Researcher: The site on TsaE, a tRNA threonylcarbamoyladenosine biosynthesis protein from Bacteroidales, mixes hydrophobic side chains with aspartates. A binder has to cover the greasy surface without stranding those charges. Ours is an 81-residue minibinder.

The target sequence is MKTEFEYTLDEIESAASEIIKAFDGRKIVRFIGEMGAGKTTMIKSLCKLLGVDEEVTSPTFAIVNEYEGAGCRVFHFDFYRVKNQQEAIDLGLADYFYSGEYVFMEWPQLVDDFMPDDVVTLTIKEIDPTKRHATVEFA

The starting binder is SRILRYFEFQLAALQRNRGDPEAIQRMARDILKKVLKEPELAGVDVGELAEAAEAFIEDPSDEAHDRLEAAVEEVIEQLRQ

Co-folded model of the target and the binder:
């Protein structure tokens, strides 16, 4: 399944609403995009839709942040500084994947071998400073 | 190999999550989907793994957990050969 979106940054909340519908109830999401493409900005909007009231920031140094939503939790990972797959195992990554809660992952390539079958890939590409192209894909 | 790393990841998680049958059921469902779709499992005997995963999903127990864990270990052994 592949669904495409275009949006400006002014439209990000309505885009996030359509994007989360495209997940089709899937909660494990890998975010693909170059630095500055808008991965964390989209994650903030998705968390807002899920009822997270606190500030959402990239956990680049902390590796994972946990947020309470409306009837759910969101685990926001950033694997940028993770050095090897054993570190992900030692963090208990599988506990998050199989928790039944949302898992949003930036820079997920190191842990691609561990992804559940129902993982969603959200790819964000900058078209120009204000405009983005997003693709939602899953098996 | 990629599929070997997947099963090693699953084995560690099975051992860590014994007290959470819903998490193990989600893992078992994922394992069943992987078995059906993964080309690298061609030639690997996955019959007991599929049966153990289905058994845990149907009726989670310590015995079903031990069976599932042993079945994953056996697939890992086949992949390492």
């Amino acid at each position: 399944m592949k669904t495409e979106f275009e949006y400006t940054l002014d439209e990000i909340e309505s885009a996030a609403s359509e994007i989360i519908k495209a997940f089709d109830g899937r909660k494990i999401v890998r975010f693909i995009g170059e630095m500055g493409a808008g991965k964390t900005t989209m994650i903030k909007s998705l968390c807002k839709l899920l009822g997270v009231d606190e500030e959402v920031t990239s956990p680049t140094f902390a590796i994972v942040n946990e947020y309470e939503g409306a009837g759910c939790r969101v685990f926001h990972f950033d694997f940028y500084r993770v050095k090897n797959q054993q570190e992900a195992i030692d963090l208990g990554l599988a506990d998050y994947f199989y928790s039944g809660e949302y898992v949003f992952m930036e820079w997920p390539q190191l842990v691609d071998d561990f992804m559940p079958d129902d993982v969603v890939t959200l790819t964000i590409k900058e078209i120009d400073p204000t405009k983005r192209h997003a693709t939602v894909e899953f098996a | 190999s990629r599929i070997l790393r997947y099963f090693e990841f699953q084995l560690a998680a099975l051992q860590r999550n014994r007290g959470d049958p819903e998490a193990i059921q989600r893992m078992a469902r994922d394992i069943l989907k992987k078995v059906l779709k993964e080309p690298e499992l061609a030639g690997v005997d996955v019959g007991e793994l599929a049966e153990a995963a289905e058994a845990f999903i149907e009726d989670p127990s310590d015995e079903a957990h031990d069976r599932l864990e042993a079945a994953v270990e056996e697939v890992i052994e086949q992949l390492r050969q």

Modeller: Every structure and outcome here comes from prediction, and none from laboratory measurement. Each design is compared with the baseline, the best so far.

Researcher: In the binder's second helix, Asp30 hydrogen-bonds to the target's Tyr98 and the backbone of Asp117, touches Pro116 and lies near the like-charged Asp118. What does Asp30Glu do?

Modeller: Predicted affinity falls sharply, and no reliable binding arrangement emerges. The charge is unchanged, so the extra methylene may push the carboxylate out of position.

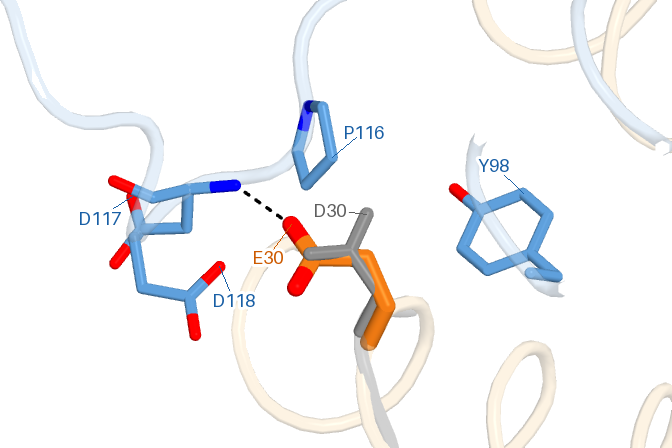
Asp30Glu beside target Tyr98, Pro116, Asp117 and Asp118, with the old side chain gray, the new one orange and target residues blue. In every panel, a dashed line is a polar contact in that particular model; a bond that most other predictions lack is treated as absent in the text.

Researcher: Suppose Asp30Glu comes with Ala23Leu, in the same helix. Ala23 only grazes the target's Tyr98.

Modeller: Predicted affinity is about level, so the baseline stays. Leu23 rests against target Asp95 and Tyr98, while Glu30 keeps its backbone hydrogen bond but lacks the one to Tyr98. Since Glu30 alone costs so much, leucine appears to compensate, perhaps through added packing.

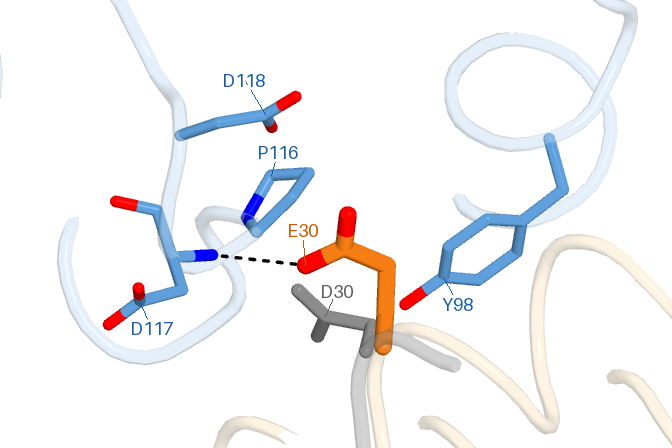
Asp30Glu with target Tyr98, Pro116, Asp117 and Asp118.

Researcher: Binder Met27, also in helix 2, lies against the target's Tyr98. What about Met27Tyr?

Modeller: Computed binding goes down steeply, with no dependable placement on the target. A rigid ring probably cannot fit around Tyr98 as flexible methionine does.

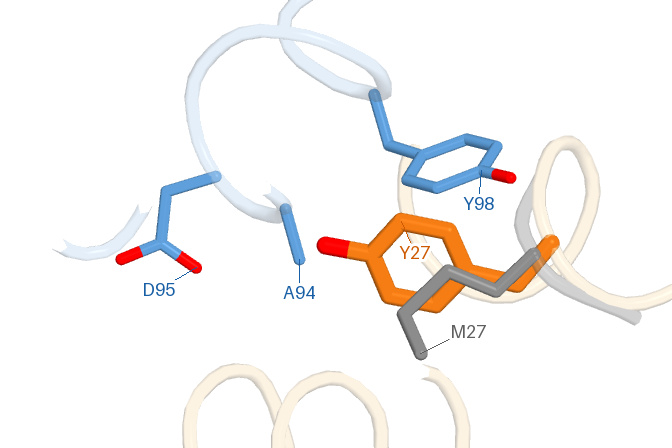
Met27Tyr with target Ala94, Asp95 and Tyr98.

Researcher: Phe9, in the binder's first helix, nestles among target Leu93, Ala94, Phe97 and Phe114. Arg26, in helix 2, touches target Tyr98 and Gly100 and hydrogen-bonds to the Tyr98 backbone. How does Phe9Trp with Arg26Thr fare?

Modeller: The pair is expected to reduce affinity greatly, and the complex becomes uncertain. Tryptophan may crowd the hydrophobic patch, and threonine may be too short for the backbone bond. Either could be responsible.

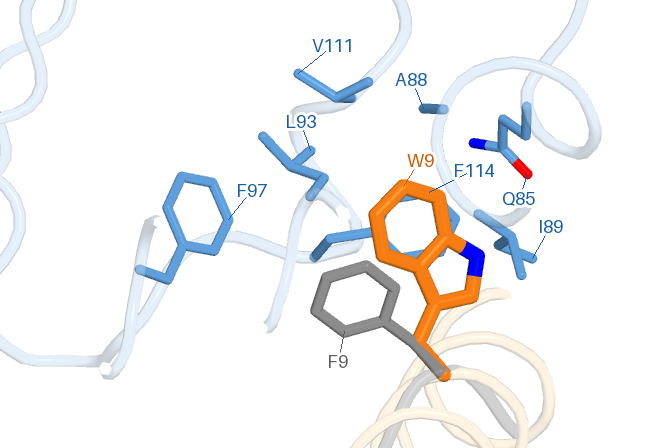
Phe9Trp laid onto the baseline's pose, near target Ile89, Leu93, Phe97 and Phe114.

Researcher: Binder Arg16, in helix 1, forms a salt bridge with target Asp95. What if Arg16Leu accompanies Arg26Trp, at the position that bonds to the Tyr98 backbone?

Modeller: Predicted affinity is far lower, and the binder finds no trustworthy position. Both replacements remove positive charge facing an acidic surface, a plausible cause, though their effects cannot be separated.

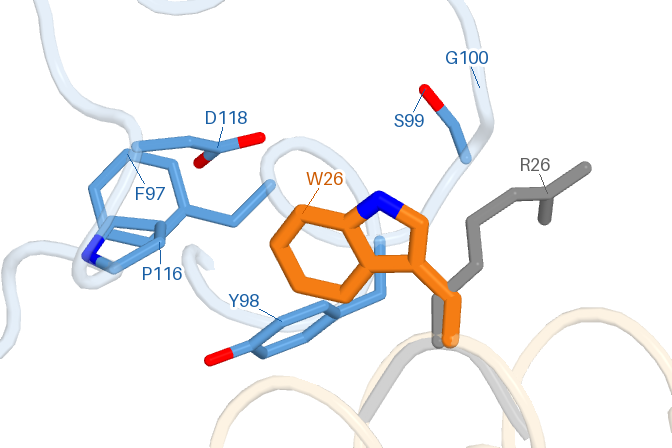
Arg26Trp laid onto the baseline's pose, near target Tyr98, Ser99 and Gly100.

Researcher: Take Phe9His, at the hydrophobic patch, with Lys37Gln. Binder Lys37, in helix 2, makes a salt bridge to target Asp117.

Modeller: Again predicted affinity falls a long way, without a convincing complex. Polar histidine may suit the greasy patch poorly, and glutamine gives up the charge pairing. The blame could lie with either.

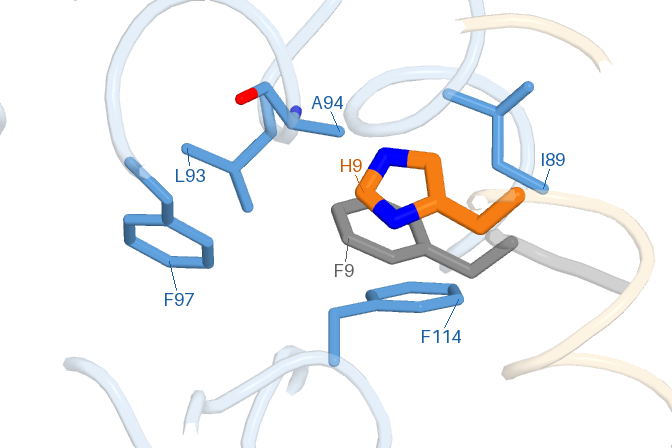
Phe9His with target Ile89, Leu93, Ala94, Phe97 and Phe114.

Researcher: What does Arg16Ala do alone, at the salt bridge with target Asp95?

Modeller: Computed binding goes down. Ala16 makes no lasting contact with the target, although binder Phe9 now reaches target Ile89. The salt bridge seems to contribute.

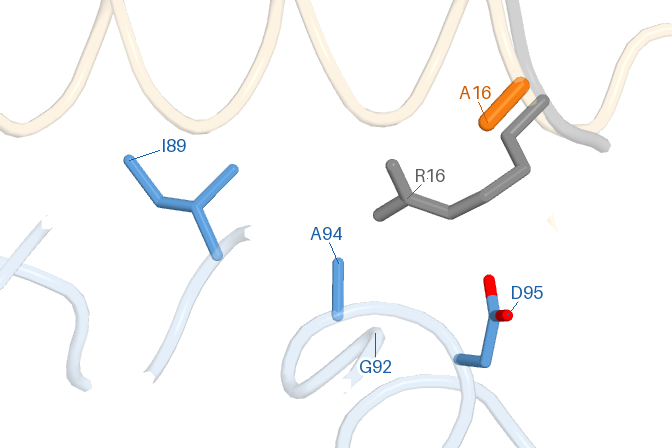
Arg16Ala with target Ile89, Gly92, Ala94 and Asp95.

Researcher: Binder Gln10, in helix 1, touches and hydrogen-bonds to target Tyr98, while Lys33, in helix 2, leans on target Asp117. What follows from Gln10Leu with Lys33Ser?

Modeller: Predicted affinity rises sharply, and this design becomes the baseline. Leu10 lies against Tyr98, and Ser33 hydrogen-bonds to Asp117. Binder Lys34 takes over from Lys37 at Asp117 and also bonds to the backbone of target Met115. A nonpolar neighbour for the ring and a short donor for the aspartate could both help, but neither is tested alone.

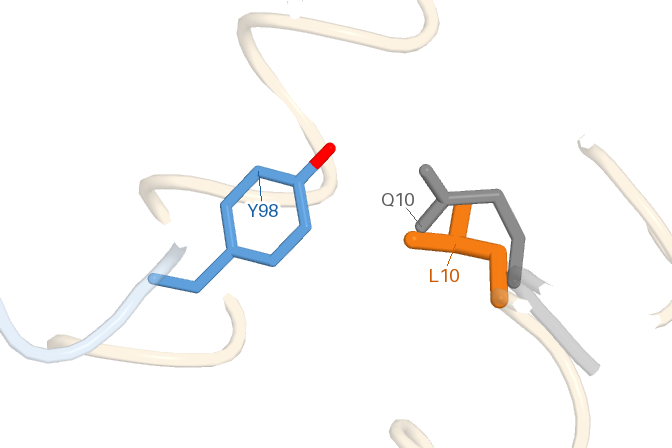
Gln10Leu with target Tyr98.

Researcher: Now consider Arg26Ser with Ser33Tyr, changing the binder's hydrogen-bond partners for the target's Tyr98 backbone and Asp117.

Modeller: Predicted affinity is much lower, and the binding geometry is unresolved. Serine probably lacks arginine's reach, while tyrosine may be too bulky beside Asp117.

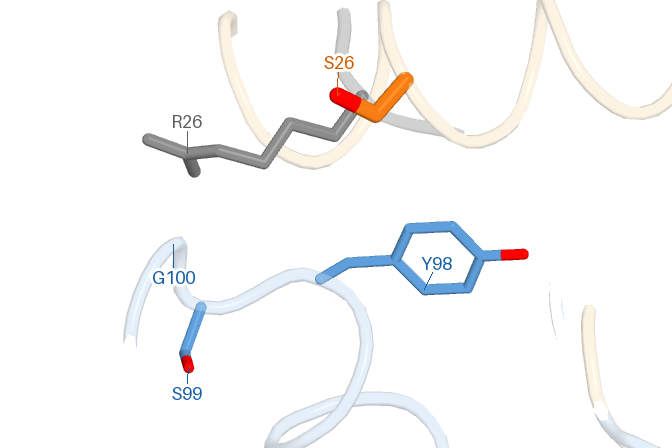
Arg26Ser with target Tyr98, Ser99 and Gly100.

Researcher: Binder Ala13, in helix 1, just brushes target Ala94 and Asp95. What about Ala13Gly?

Modeller: This replacement is expected to enhance affinity, and it joins the baseline. Gly13 only skims Ala94, while binder Arg5 gains a hydrogen bond to target Gln85. Glycine usually destabilizes helices, but losing the methyl might let this one settle differently. The local contacts do not really explain the gain.

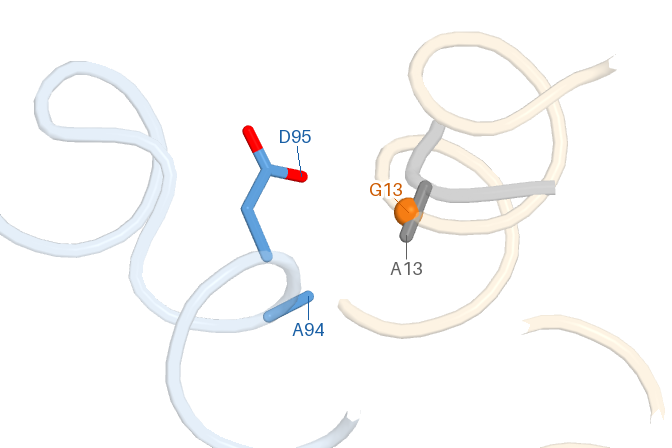
Ala13Gly with target Ala94 and Asp95.

Researcher: That Arg5 sits early in helix 1, bonded to target Gln85. How does Arg5Glu compare?

Modeller: Computed binding goes down by a wide margin. The hydrogen bond disappears and Glu5 sits close to target Asp113, so repulsion between carboxylates is a likely cause.

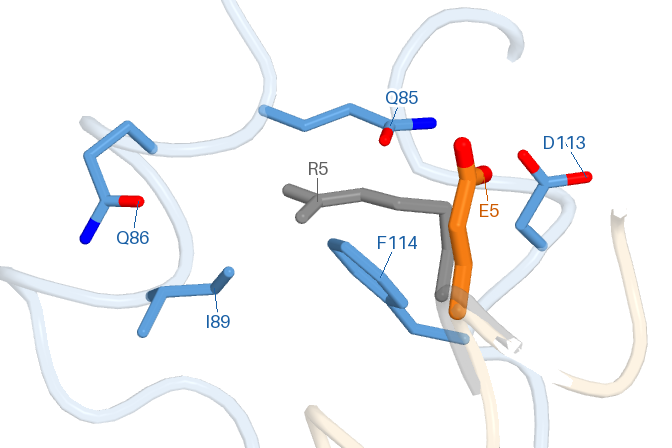
Arg5Glu with target Gln85, Asp113 and Phe114.

Researcher: And Arg26Ile by itself, where the binder meets target Gly100 and the Tyr98 backbone?

Modeller: Predicted affinity falls heavily. Ile26 still touches Tyr98 but loses the backbone bond and Gly100, and contacts around target Asp117 rearrange. This isolates position 26 and suggests that hydrophobic contact cannot substitute for arginine's long reach and polar tip.

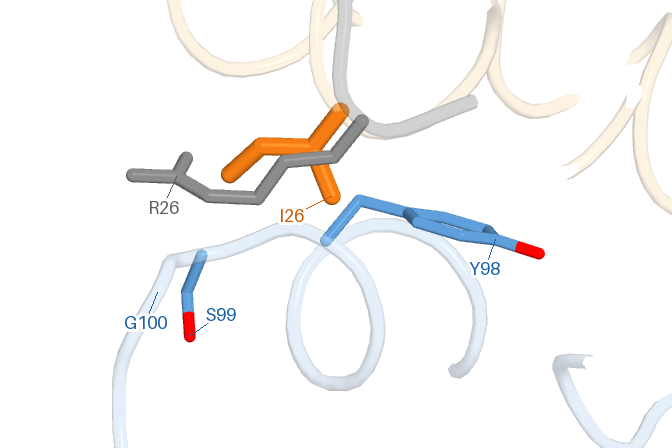
Arg26Ile with target Tyr98, Ser99 and Gly100.

Researcher: Arg5Lys changes the binder's partner for target Gln85, and Gly13Ala restores the methyl beside target Ala94. What do they do together?

Modeller: Predicted affinity is lower. Lys5 keeps the Gln85 bond and even adds a salt bridge to target Asp113, while Ala13 brushes Ala94 and Asp95 again. Undoing the glycine gain could account for the drop, so lysine itself may be acceptable.

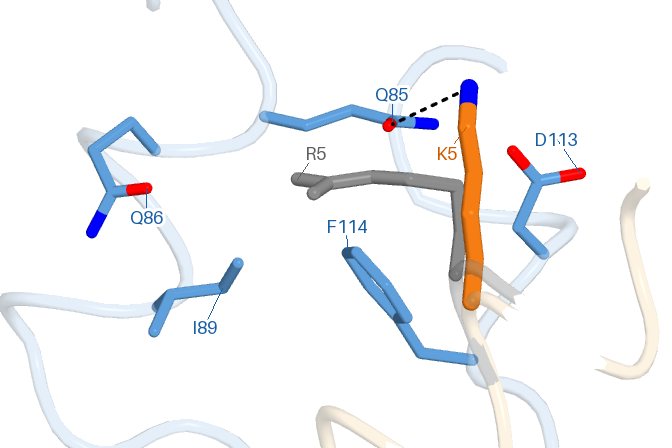
Arg5Lys with target Gln85, Asp113 and Phe114.

Researcher: What about Arg5His alone, at the same Gln85 contact?

Modeller: It is expected to reduce affinity. His5 hydrogen-bonds to target Asp113 instead of Gln85, and binder Lys37 regains its salt bridge with Asp117. Shorter and mostly neutral, histidine seems a poorer match than arginine, though less costly than glutamate.

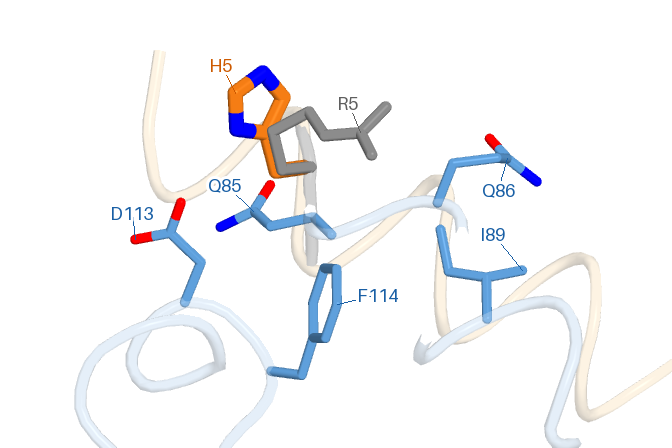
Arg5His with target Gln85, Asp113 and Phe114.

Researcher: Asn17, in the binder loop after helix 1, hydrogen-bonds to target Asp95. Lys34, in helix 2, pairs with target Asp117 and bonds to the Met115 backbone. What happens with Asn17Tyr and Lys34Asn?

Modeller: Computed binding goes down a great deal, leaving no credible docked structure. Asparagine lacks lysine's charge and length, and tyrosine may crowd the loop, but the pair does not reveal which matters.

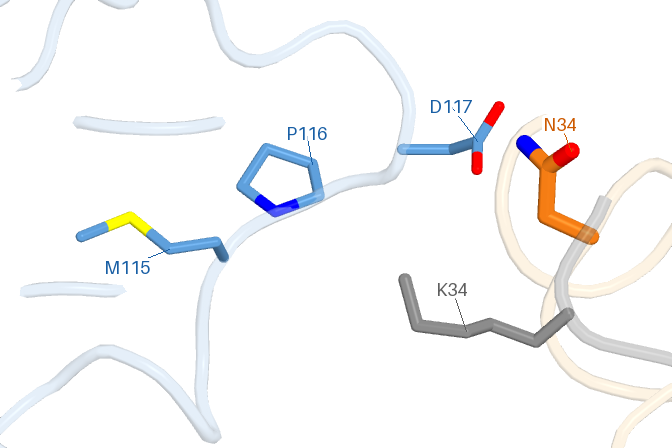
Lys34Asn with target Met115, Pro116 and Asp117.

Researcher: Binder Tyr6, in helix 1, lightly touches target Tyr98, Asp113 and Phe114. Suppose Tyr6Leu comes with Arg26Val, at the Tyr98 backbone contact.

Modeller: There is a large fall in predicted affinity. Leu6 settles against Phe114, but Val26 only touches Tyr98, without the hydrogen bond, and binder Arg2 loses its salt bridge to Asp113. Valine resembles the earlier isoleucine, so position 26 could explain this, leaving Leu6's effect unknown.

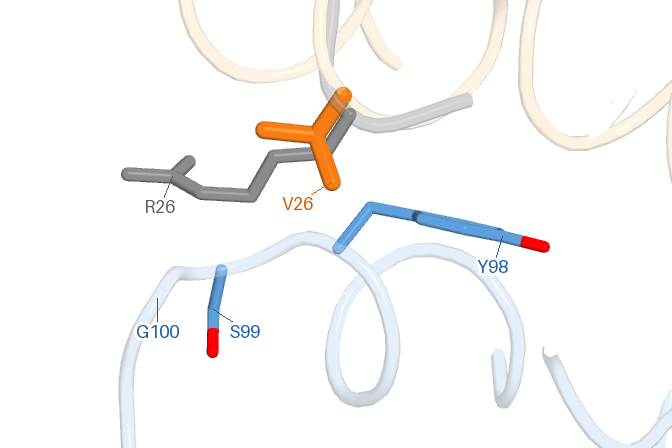
Arg26Val with target Tyr98, Ser99 and Gly100.

Researcher: Arg2, at the start of helix 1, has that salt bridge in the baseline. How does Arg2Asn fare with Asn17Ile, at the hydrogen bond to target Asp95?

Modeller: Predicted affinity is essentially unchanged, and neither replacement is kept. Asn2 and Ile17 still touch their aspartates, without the polar bonds. Small contacts appear elsewhere, including binder Arg16 with target Gly92. The lost bonds may be dispensable, or the gains may offset them.

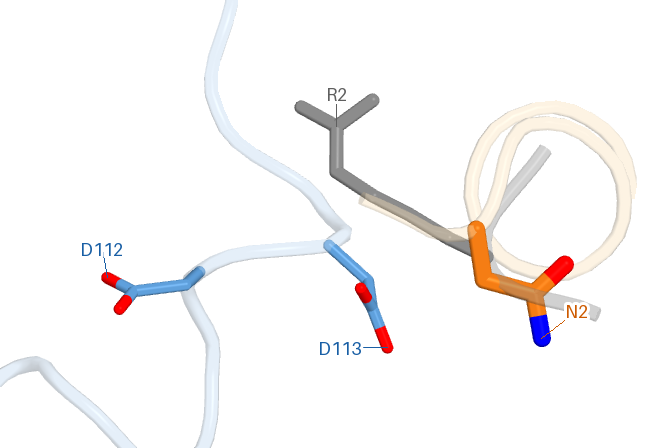
Arg2Asn with target Asp112 and Asp113.

Researcher: Binder Phe9 sits among target Leu93, Ala94, Phe97 and Phe114, and Ala23 is at the edge of Tyr98. What about Phe9Leu with Ala23Met?

Modeller: Predicted affinity rises, and both replacements enter the baseline. Leu9 keeps those neighbours and adds target Ile89, while Met23 reaches Asp95 and Tyr98. Binder Arg5 now also lies against Phe114, and Arg26 bonds to the Ser99 backbone. Leucine may fit the patch more snugly, and methionine may fill space as Leu23 did, but the credit cannot be divided.

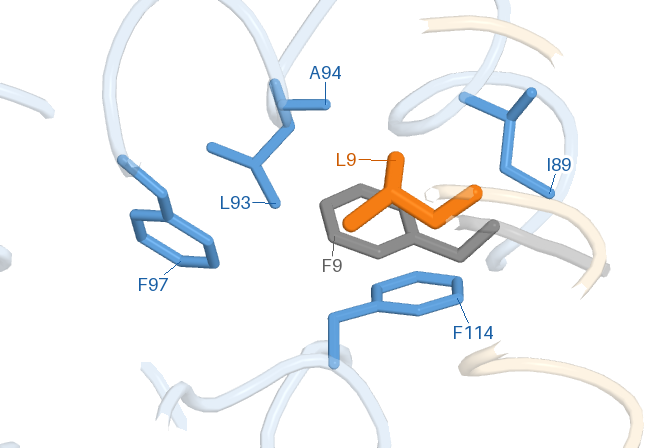
Phe9Leu with target Ile89, Leu93, Ala94, Phe97 and Phe114.

Researcher: Which design is best overall?

Modeller: That one, carrying Phe9Leu, Gln10Leu, Ala13Gly, Ala23Met and Lys33Ser. Its predicted affinity is far higher than the starting binder's, and its interface is modelled with confidence.

Its sequence is SRILRYFELLLAGLQRNRGDPEMIQRMARDILSKVLKEPELAGVDVGELAEAAEAFIEDPSDEAHDRLEAAVEEVIEQLRQ

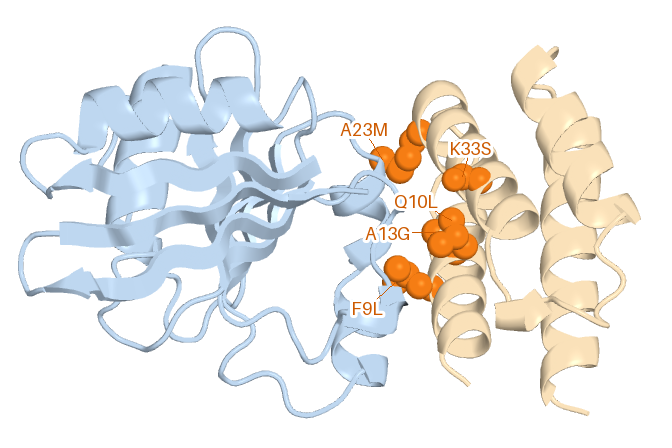
The final complex, with the target pale blue, the binder pale orange and side chains that differ from the start as orange spheres.

Researcher: So what does this target want from a binder?

Modeller: The predictions favor moderately sized nonpolar side chains at the centre. Binder Leu9 covers the target's patch of Ile89, Leu93, Ala94, Phe97 and Phe114, while Leu10, Met23 and Met27 surround target Tyr98. Glycine is preferred to alanine at binder position 13.

Around that centre they favor long, positive side chains on the binder: Arg26 for the target backbone at Tyr98 and Ser99, Arg16 for Asp95, and Arg5 for Gln85, near Asp113. Binder Ser33 and Lys34 attend to target Asp117, though neither is tested separately, and short Asp30 bonds to Tyr98 and the Asp117 backbone. Binder positions 2 and 17 look more tolerant.

The predictions argue against replacing Arg26, removing the charge at 16, placing an acid at 5 or tyrosine at 27, and lengthening Asp30 on its own. Tryptophan and histidine at 9 also look risky, although that evidence comes only from paired replacements.